# Mutating a nanobody against a DUF1806 protein

The target is a DUF1806 domain-containing protein from the Terrabacteria group; the sequence may be one domain of it. The site spans several strands, neighbouring loops and the N-terminus.

Target: MQPISPEKIQPLLEHFCNRDVYLHLETTNGSYAVLRGEKTISVGSFVRNVVVRFERGMITGNGPYRVGLKMEHGWIYAEGLTDWDPASTENVLLMAGHDEEGRLMIAFQLSVTPFGTESGEKE

Starting nanobody: QVQLVESGGGVVQAGGSLRLSCAASGSIYSINSMAWYRQAPGNVRRLVAAINSLDGYTNYEDSVRGRFTISRDNAENTVSLQMNSLKPEDTAIYYCNVIALLRRSGRLHESWGQGTQVTVSS

Predicted complex (target, then binder):
């Protein structure tokens, strides 16, 4: 990934408006807590292949960034975003936030089609 | 953890060709995207080419468009960069980049290769 350029992200968000799109939203404190050796509960959220429909998408801030999706009856917020995948298009968008050690703390994806369940697995 | 093994770097004369390869292994559930970045001395690491796993879209830096080709072998989780018509300004350390969903943690993970030197002499 590379540092977010809001002027590149804002037009991509607009392509997803007013249609059914698929969301991946992932947050965690578990990696950070484990690395520090703390006996804390692993806390996180994982949303994948959930269909959402939003009327307005906005990226704001000066780094780290926030993305807000305004829905008819609610909001989705993703904060702490620092980087984006340059393989992103108007059909699939990935943004992420990293901690001070470069570990992924938040991932935010939108897709016009369901996210893959393909097996690329190899141990 | 994801392991990346890069190969194919070296020294070549201007106008020559090289092929870089990067194999990803580990407890990977799915690949999100694969890419090559490069860093020249005194510069920041910059995108060279990326390939999306969802729709197969490729993105190229303008200076390499038409000369470099990124490709992916999904069966082996391998990304390659075919570099043709090489120029001295292509001299850099080339880094493999993989964004994947990990099987055990269920998390997206970004991994970087160790880097491979490409040197283009005039």

All structures and effects here come from a prediction model, with no binding measured. Numbering is sequential along each chain, not an antibody scheme. Mutations are always in the nanobody, and each design is compared with its parent, the best so far.

## L54K+G106L

L54 in CDR2 packs on target V92, while G106 in CDR3 grazes target E26 and F46. Predicted binding is about the same. K54 keeps the packing and hydrogen-bonds to target T113 and the P114 backbone, with no net benefit. L106 makes little contact.

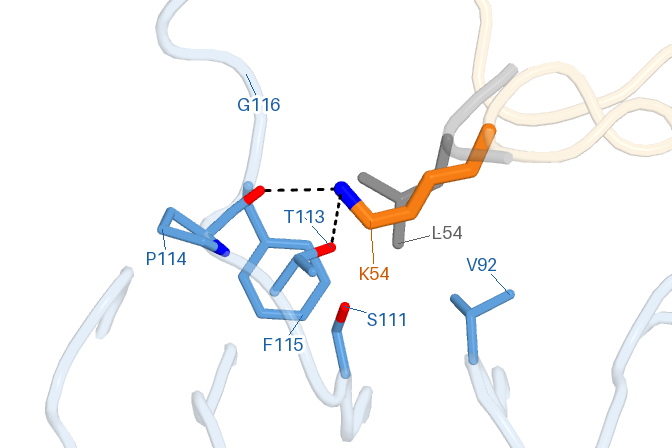
L54K near target V92, T113 and P114, with the old side chain gray, the new orange and target residues blue. The close-ups each come from a single predicted structure, whose polar contacts are dashed; the text counts only contacts that most of the models share.

## S33T

S33 in CDR1 hydrogen-bonds to target D85. The design is predicted to bind far worse, with no reliable pose. Threonine keeps a hydroxyl, so its extra methyl may be too much for this spot.

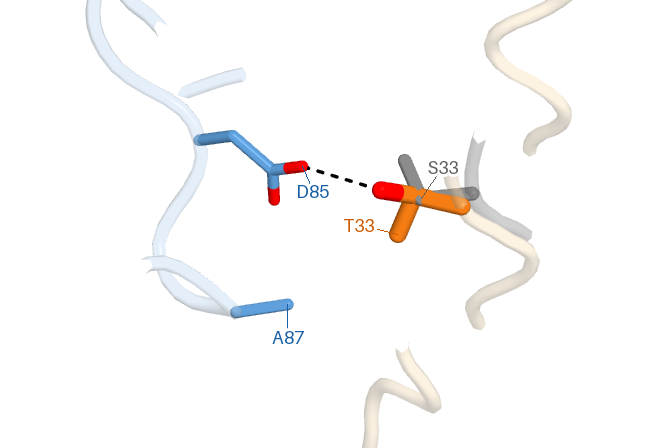
S33T beside target D85 and A87.

## G26Q

G26 in CDR1 only brushes target E123. By the model, the mutant is less likely to bind. Q26 finds no lasting partner. The contacts don't explain the loss, though the loop may need glycine's flexibility.

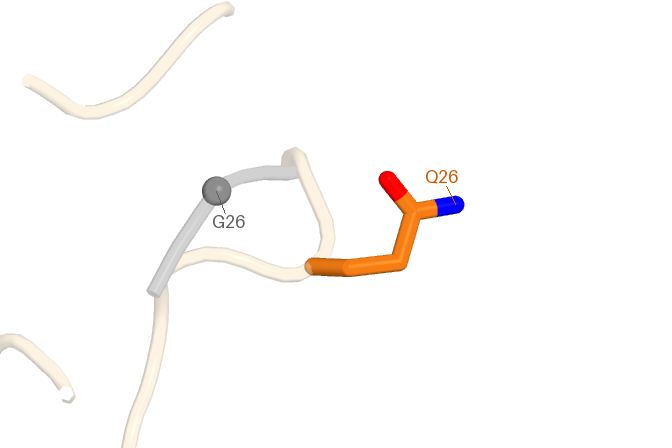
G26Q, with the old binder laid onto the new pose and no target residue close enough to draw.

## S33V

Valine replaces the serine that bonds to target D85. Predicted binding is far worse, and the pose is uncertain. Valine lacks the hydroxyl and branches like threonine, suggesting that this position needs something small and polar.

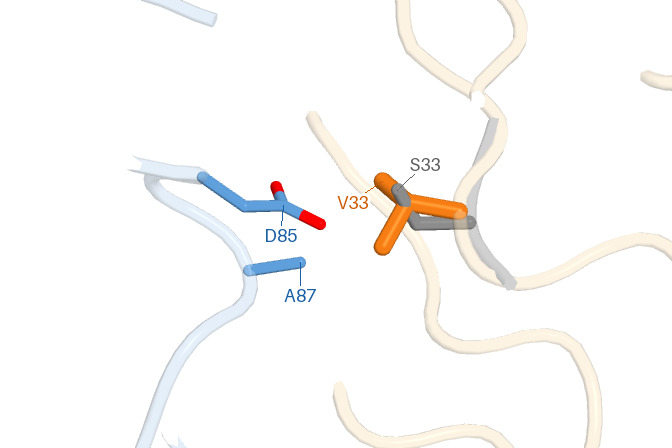
S33V laid onto the earlier design's pose, near target D85 and A87.

## G106E+L108I

In CDR3, G106 grazes target E26 and F46; L108 packs on target A107 and bonds to E26 through its backbone. The pair is predicted to bind better and becomes the parent. I108 keeps those contacts and adds target H24, while E106 stays peripheral. Improved packing is plausible, but neither mutation is isolated.

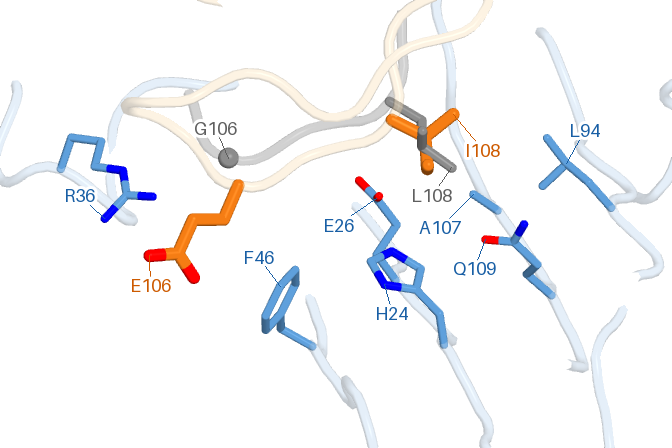
G106E+L108I among target H24, E26, F46 and A107.

## L101W

L101 in CDR3 rests on target R48. The model finds binding about equally likely. W101 also reaches target Q109 and F115, while nanobody I108 moves from target A107 to L94. Extra contact alone is apparently not enough.

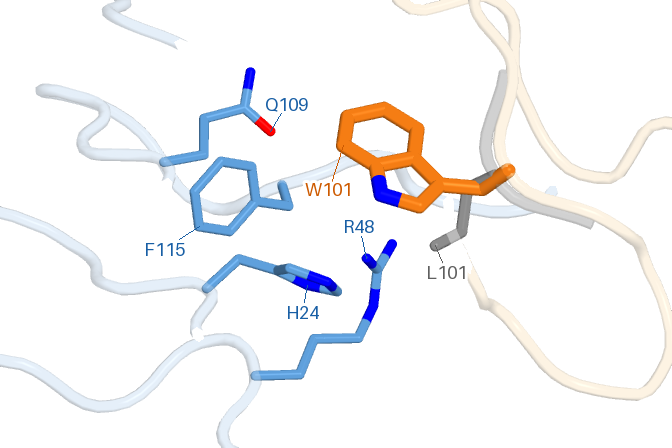
L101W near target R48, Q109 and F115.

## N59Y+S105P

N59 in CDR2 hydrogen-bonds to the backbone of target P86; S105 in CDR3 has no steady partner. This design is predicted to bind worse. Y59 loses the bond, and nanobody A50 leaves target A87. That may explain it, though P105, also without a partner, could strain CDR3.

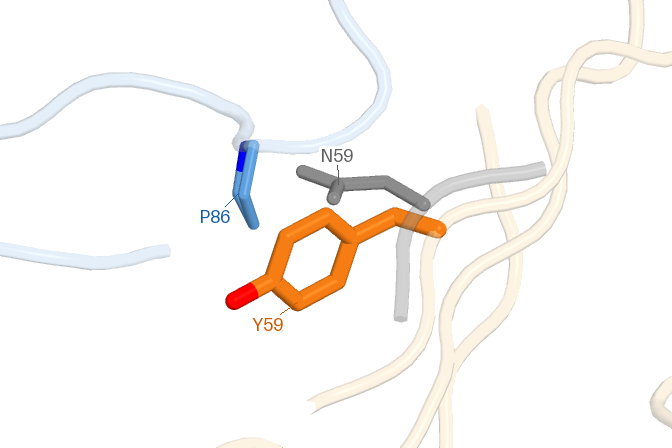
N59Y beside target P86.

## Y29H+E106F

Y29 in CDR1 skims target R48, and E106 skims target H24 and F46. Binding becomes less likely, by the model. H29 packs on target G116, and F106 on target F46 and R48. Losing a negative charge near an arginine might outweigh this packing, but either mutation could be responsible.

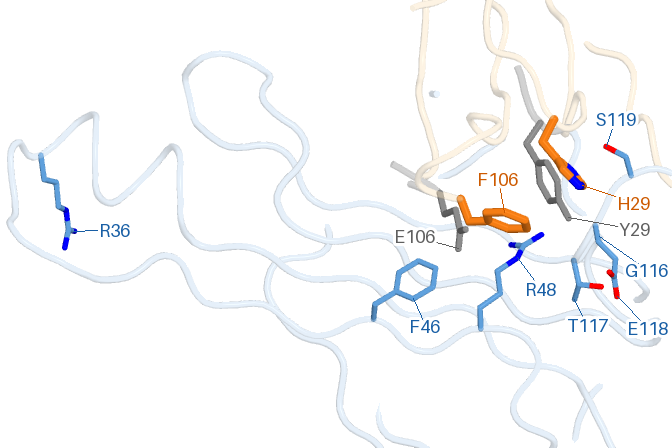
Y29H+E106F near target F46, R48 and G116.

## R107A+E110Y

In CDR3, R107 salt-bridges to target E26 and packs on T28; E110 packs on target M1 and bonds to its backbone. The result is predicted to bind far worse, without a dependable pose. Both polar anchors probably go, so their separate importance is unknown.

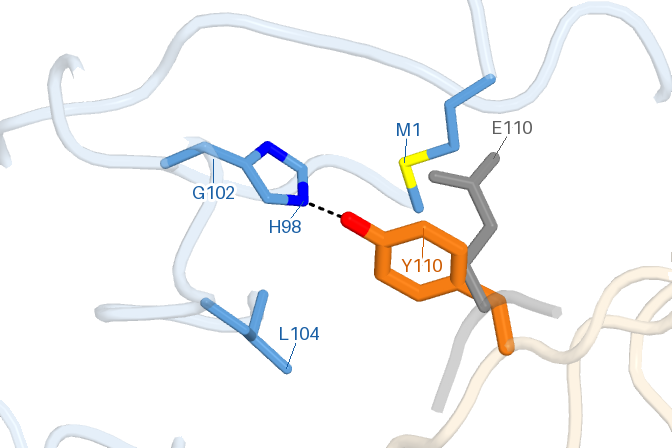
E110Y near target M1 and L104.

## S27M+Y29R

In CDR1, S27 has no lasting contact and Y29 skims target R48. Predicted binding hardly changes. M27 packs on target E123, and R29 brushes the tail from G116 to G120. These outlying contacts seem worth little.

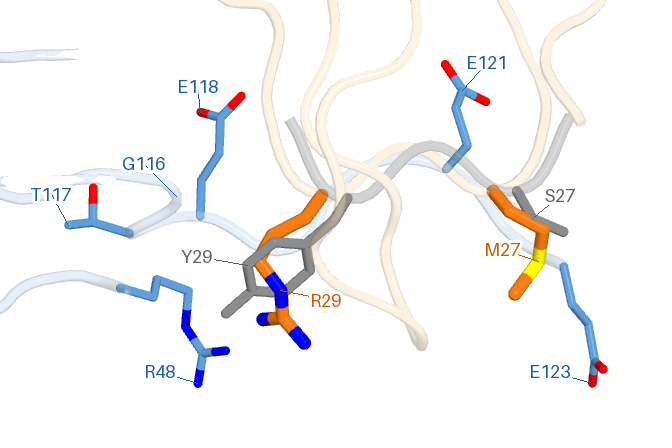
S27M+Y29R near target R48, G116, E118 and E123.

## R104V+I108H

R104 in CDR3 has no steady partner; I108 packs on target H24 and A107 and bonds to E26 through its backbone. The design is about as likely to bind, by the model. V104 stays unengaged. H108 adds a hydrogen bond to target E26, but nanobody R107 loses its salt bridge there, possibly an even trade.

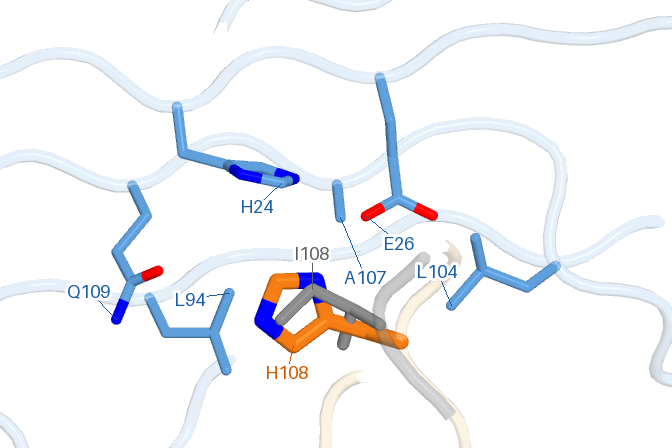
I108H among target H24, E26 and A107.

## S33P+I108V

S33 bonds to target D85, and I108 lies on target H24 and A107. Binding is far less likely, by the model, and no credible pose emerges. Proline removes the hydroxyl and constrains the backbone. The earlier serine replacements make it the main suspect, leaving V108 unjudged.

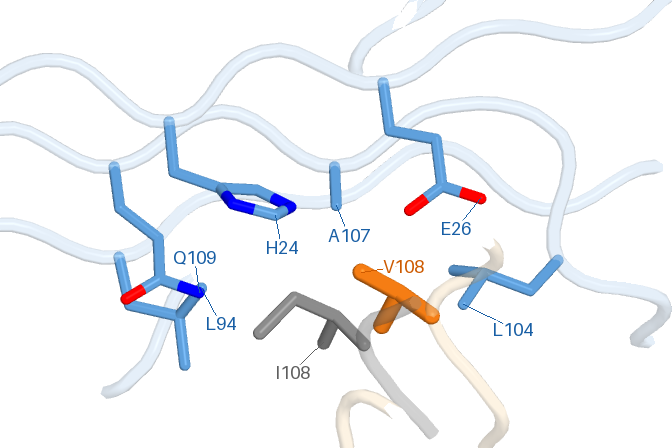
I108V among target H24, E26, L94 and A107.

## Y57V+N59F

In CDR2, Y57 packs on target A87 and T89, and N59 bonds to the backbone of target P86. The pair is predicted to bind far worse. V57 keeps only T89, and F59 packs on target Q2, P86 and A87. The pose shifts, pulling nanobody N32 and I99 off target D85. Greasy contacts seem a poor substitute for the polar ones.

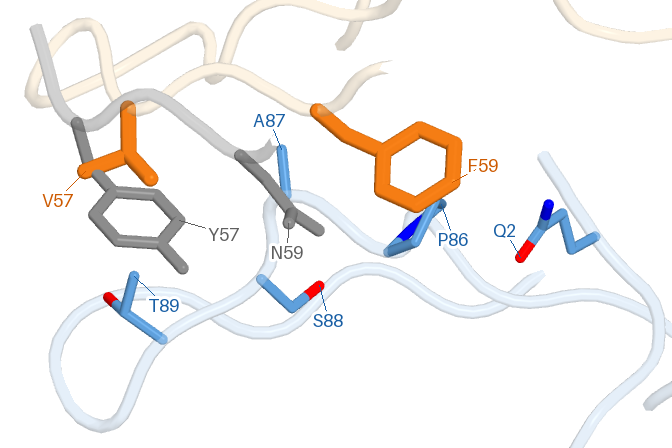
Y57V+N59F near target Q2, P86, A87 and T89.

## Y29L+Y57R

Y29 skims target R48, while Y57 covers target A87 and T89. This design is predicted to bind better and takes over as parent. L29 packs on target G116, R57 salt-bridges to target E90, and nanobody D55 gains hydrogen bonds to target T89 and N91. A positive charge plausibly suits this acidic loop, though L29 may contribute too.

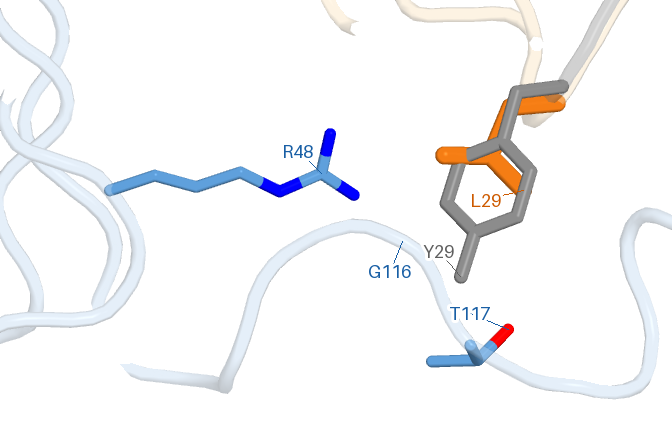
Y29L near target R48, G116 and T117.

## I99S+E106W

I99 in CDR3 packs on target M1, D85 and L94. In this parent, E106 salt-bridges to target R48. The model makes binding far less likely and settles on no trustworthy pose. Serine probably leaves a hydrophobic gap, and tryptophan cannot pair charges; either could be decisive.

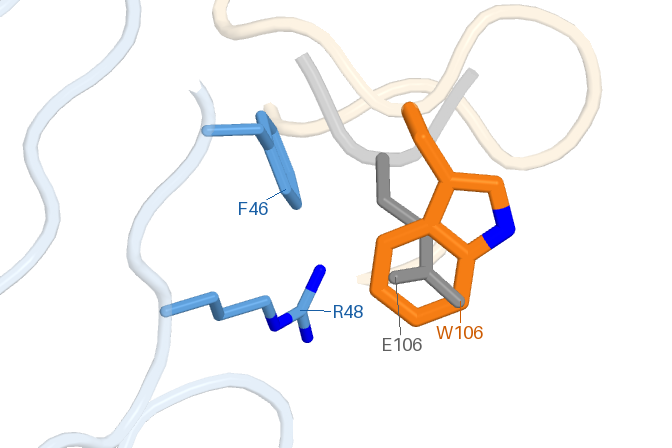
E106W laid onto the earlier design's pose, near target F46 and R48.

## E106G+I108L

These mutations restore the starting residues where E106 pairs with target R48 and I108 packs on target L94 and A107. Predicted binding is worse. L108 keeps the same partners, while G106 offers R48 only a backbone hydrogen bond. The missing salt bridge is the likelier cause, although the pair's earlier gain came without one.

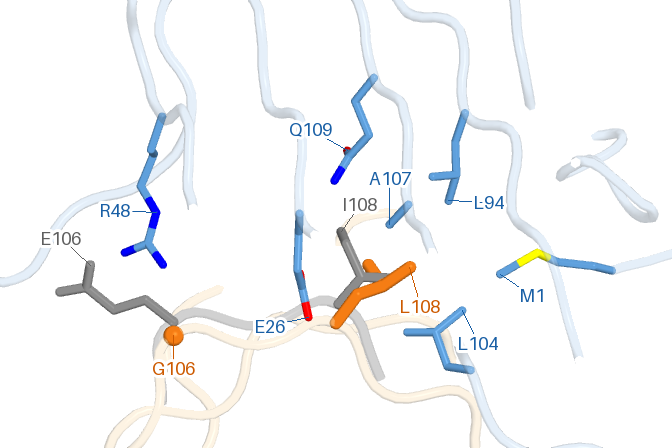
E106G+I108L near target E26, R48, L94 and A107.

## L101Y

L101 again starts out packed on target R48. The mutant is predicted to bind better and is kept. Y101 packs on target H24, R48, Q109 and F115, and hydrogen-bonds to Q109. Tryptophan, tried in an earlier parent, lacked that bond, so tyrosine's hydroxyl and slimmer ring may make the difference.

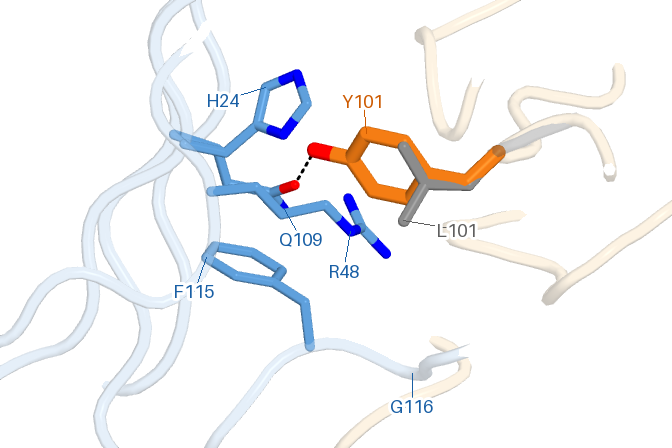
L101Y among target H24, R48, Q109 and F115.

## What the target wants

The best design carries Y29L+Y57R+L101Y+G106E+L108I. It is predicted to bind far better than the start, with a confidently modelled interface.

Final nanobody: QVQLVESGGGVVQAGGSLRLSCAASGSILSINSMAWYRQAPGNVRRLVAAINSLDGRTNYEDSVRGRFTISRDNAENTVSLQMNSLKPEDTAIYYCNVIAYLRRSERIHESWGQGTQVTVSS

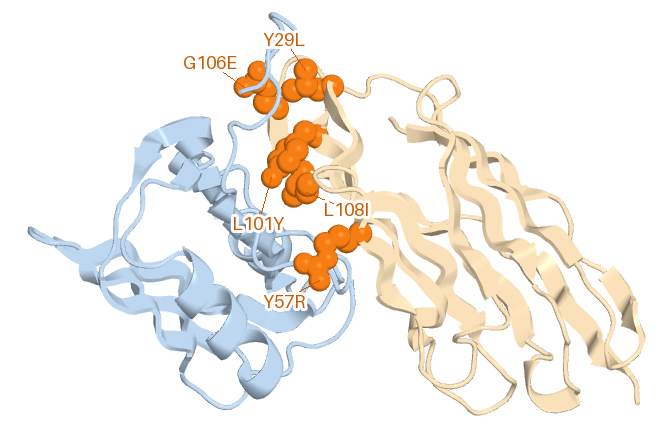
The final complex, with target pale blue, binder pale orange and side chains that differ from the start as orange spheres.

The predictions favor small polar side chains along the target's D85 loop: nanobody S33 and N32 at D85, and N59 at the P86 backbone. They also favor complementary charges, with nanobody R57 facing target E90, E106 facing target R48, and R107 facing target E26.

Over the strands, the preferred CDR3 has hydrophobic I99 and I108 on target L94, plus Y101, whose ring packs while it bonds to target Q109. Nanobody E110 holds the target's N-terminus, and L29 lies on the tail. Most of these preferences rest on paired mutations or retained contacts; the evidence is cleanest for S33 and Y101.

The predictions argue against replacing nanobody S33 or G26, putting aromatics at 59 or 106, and stripping I99 or the R107/E110 pair. Adding bulk merely to touch more target brings no reliable predicted gain.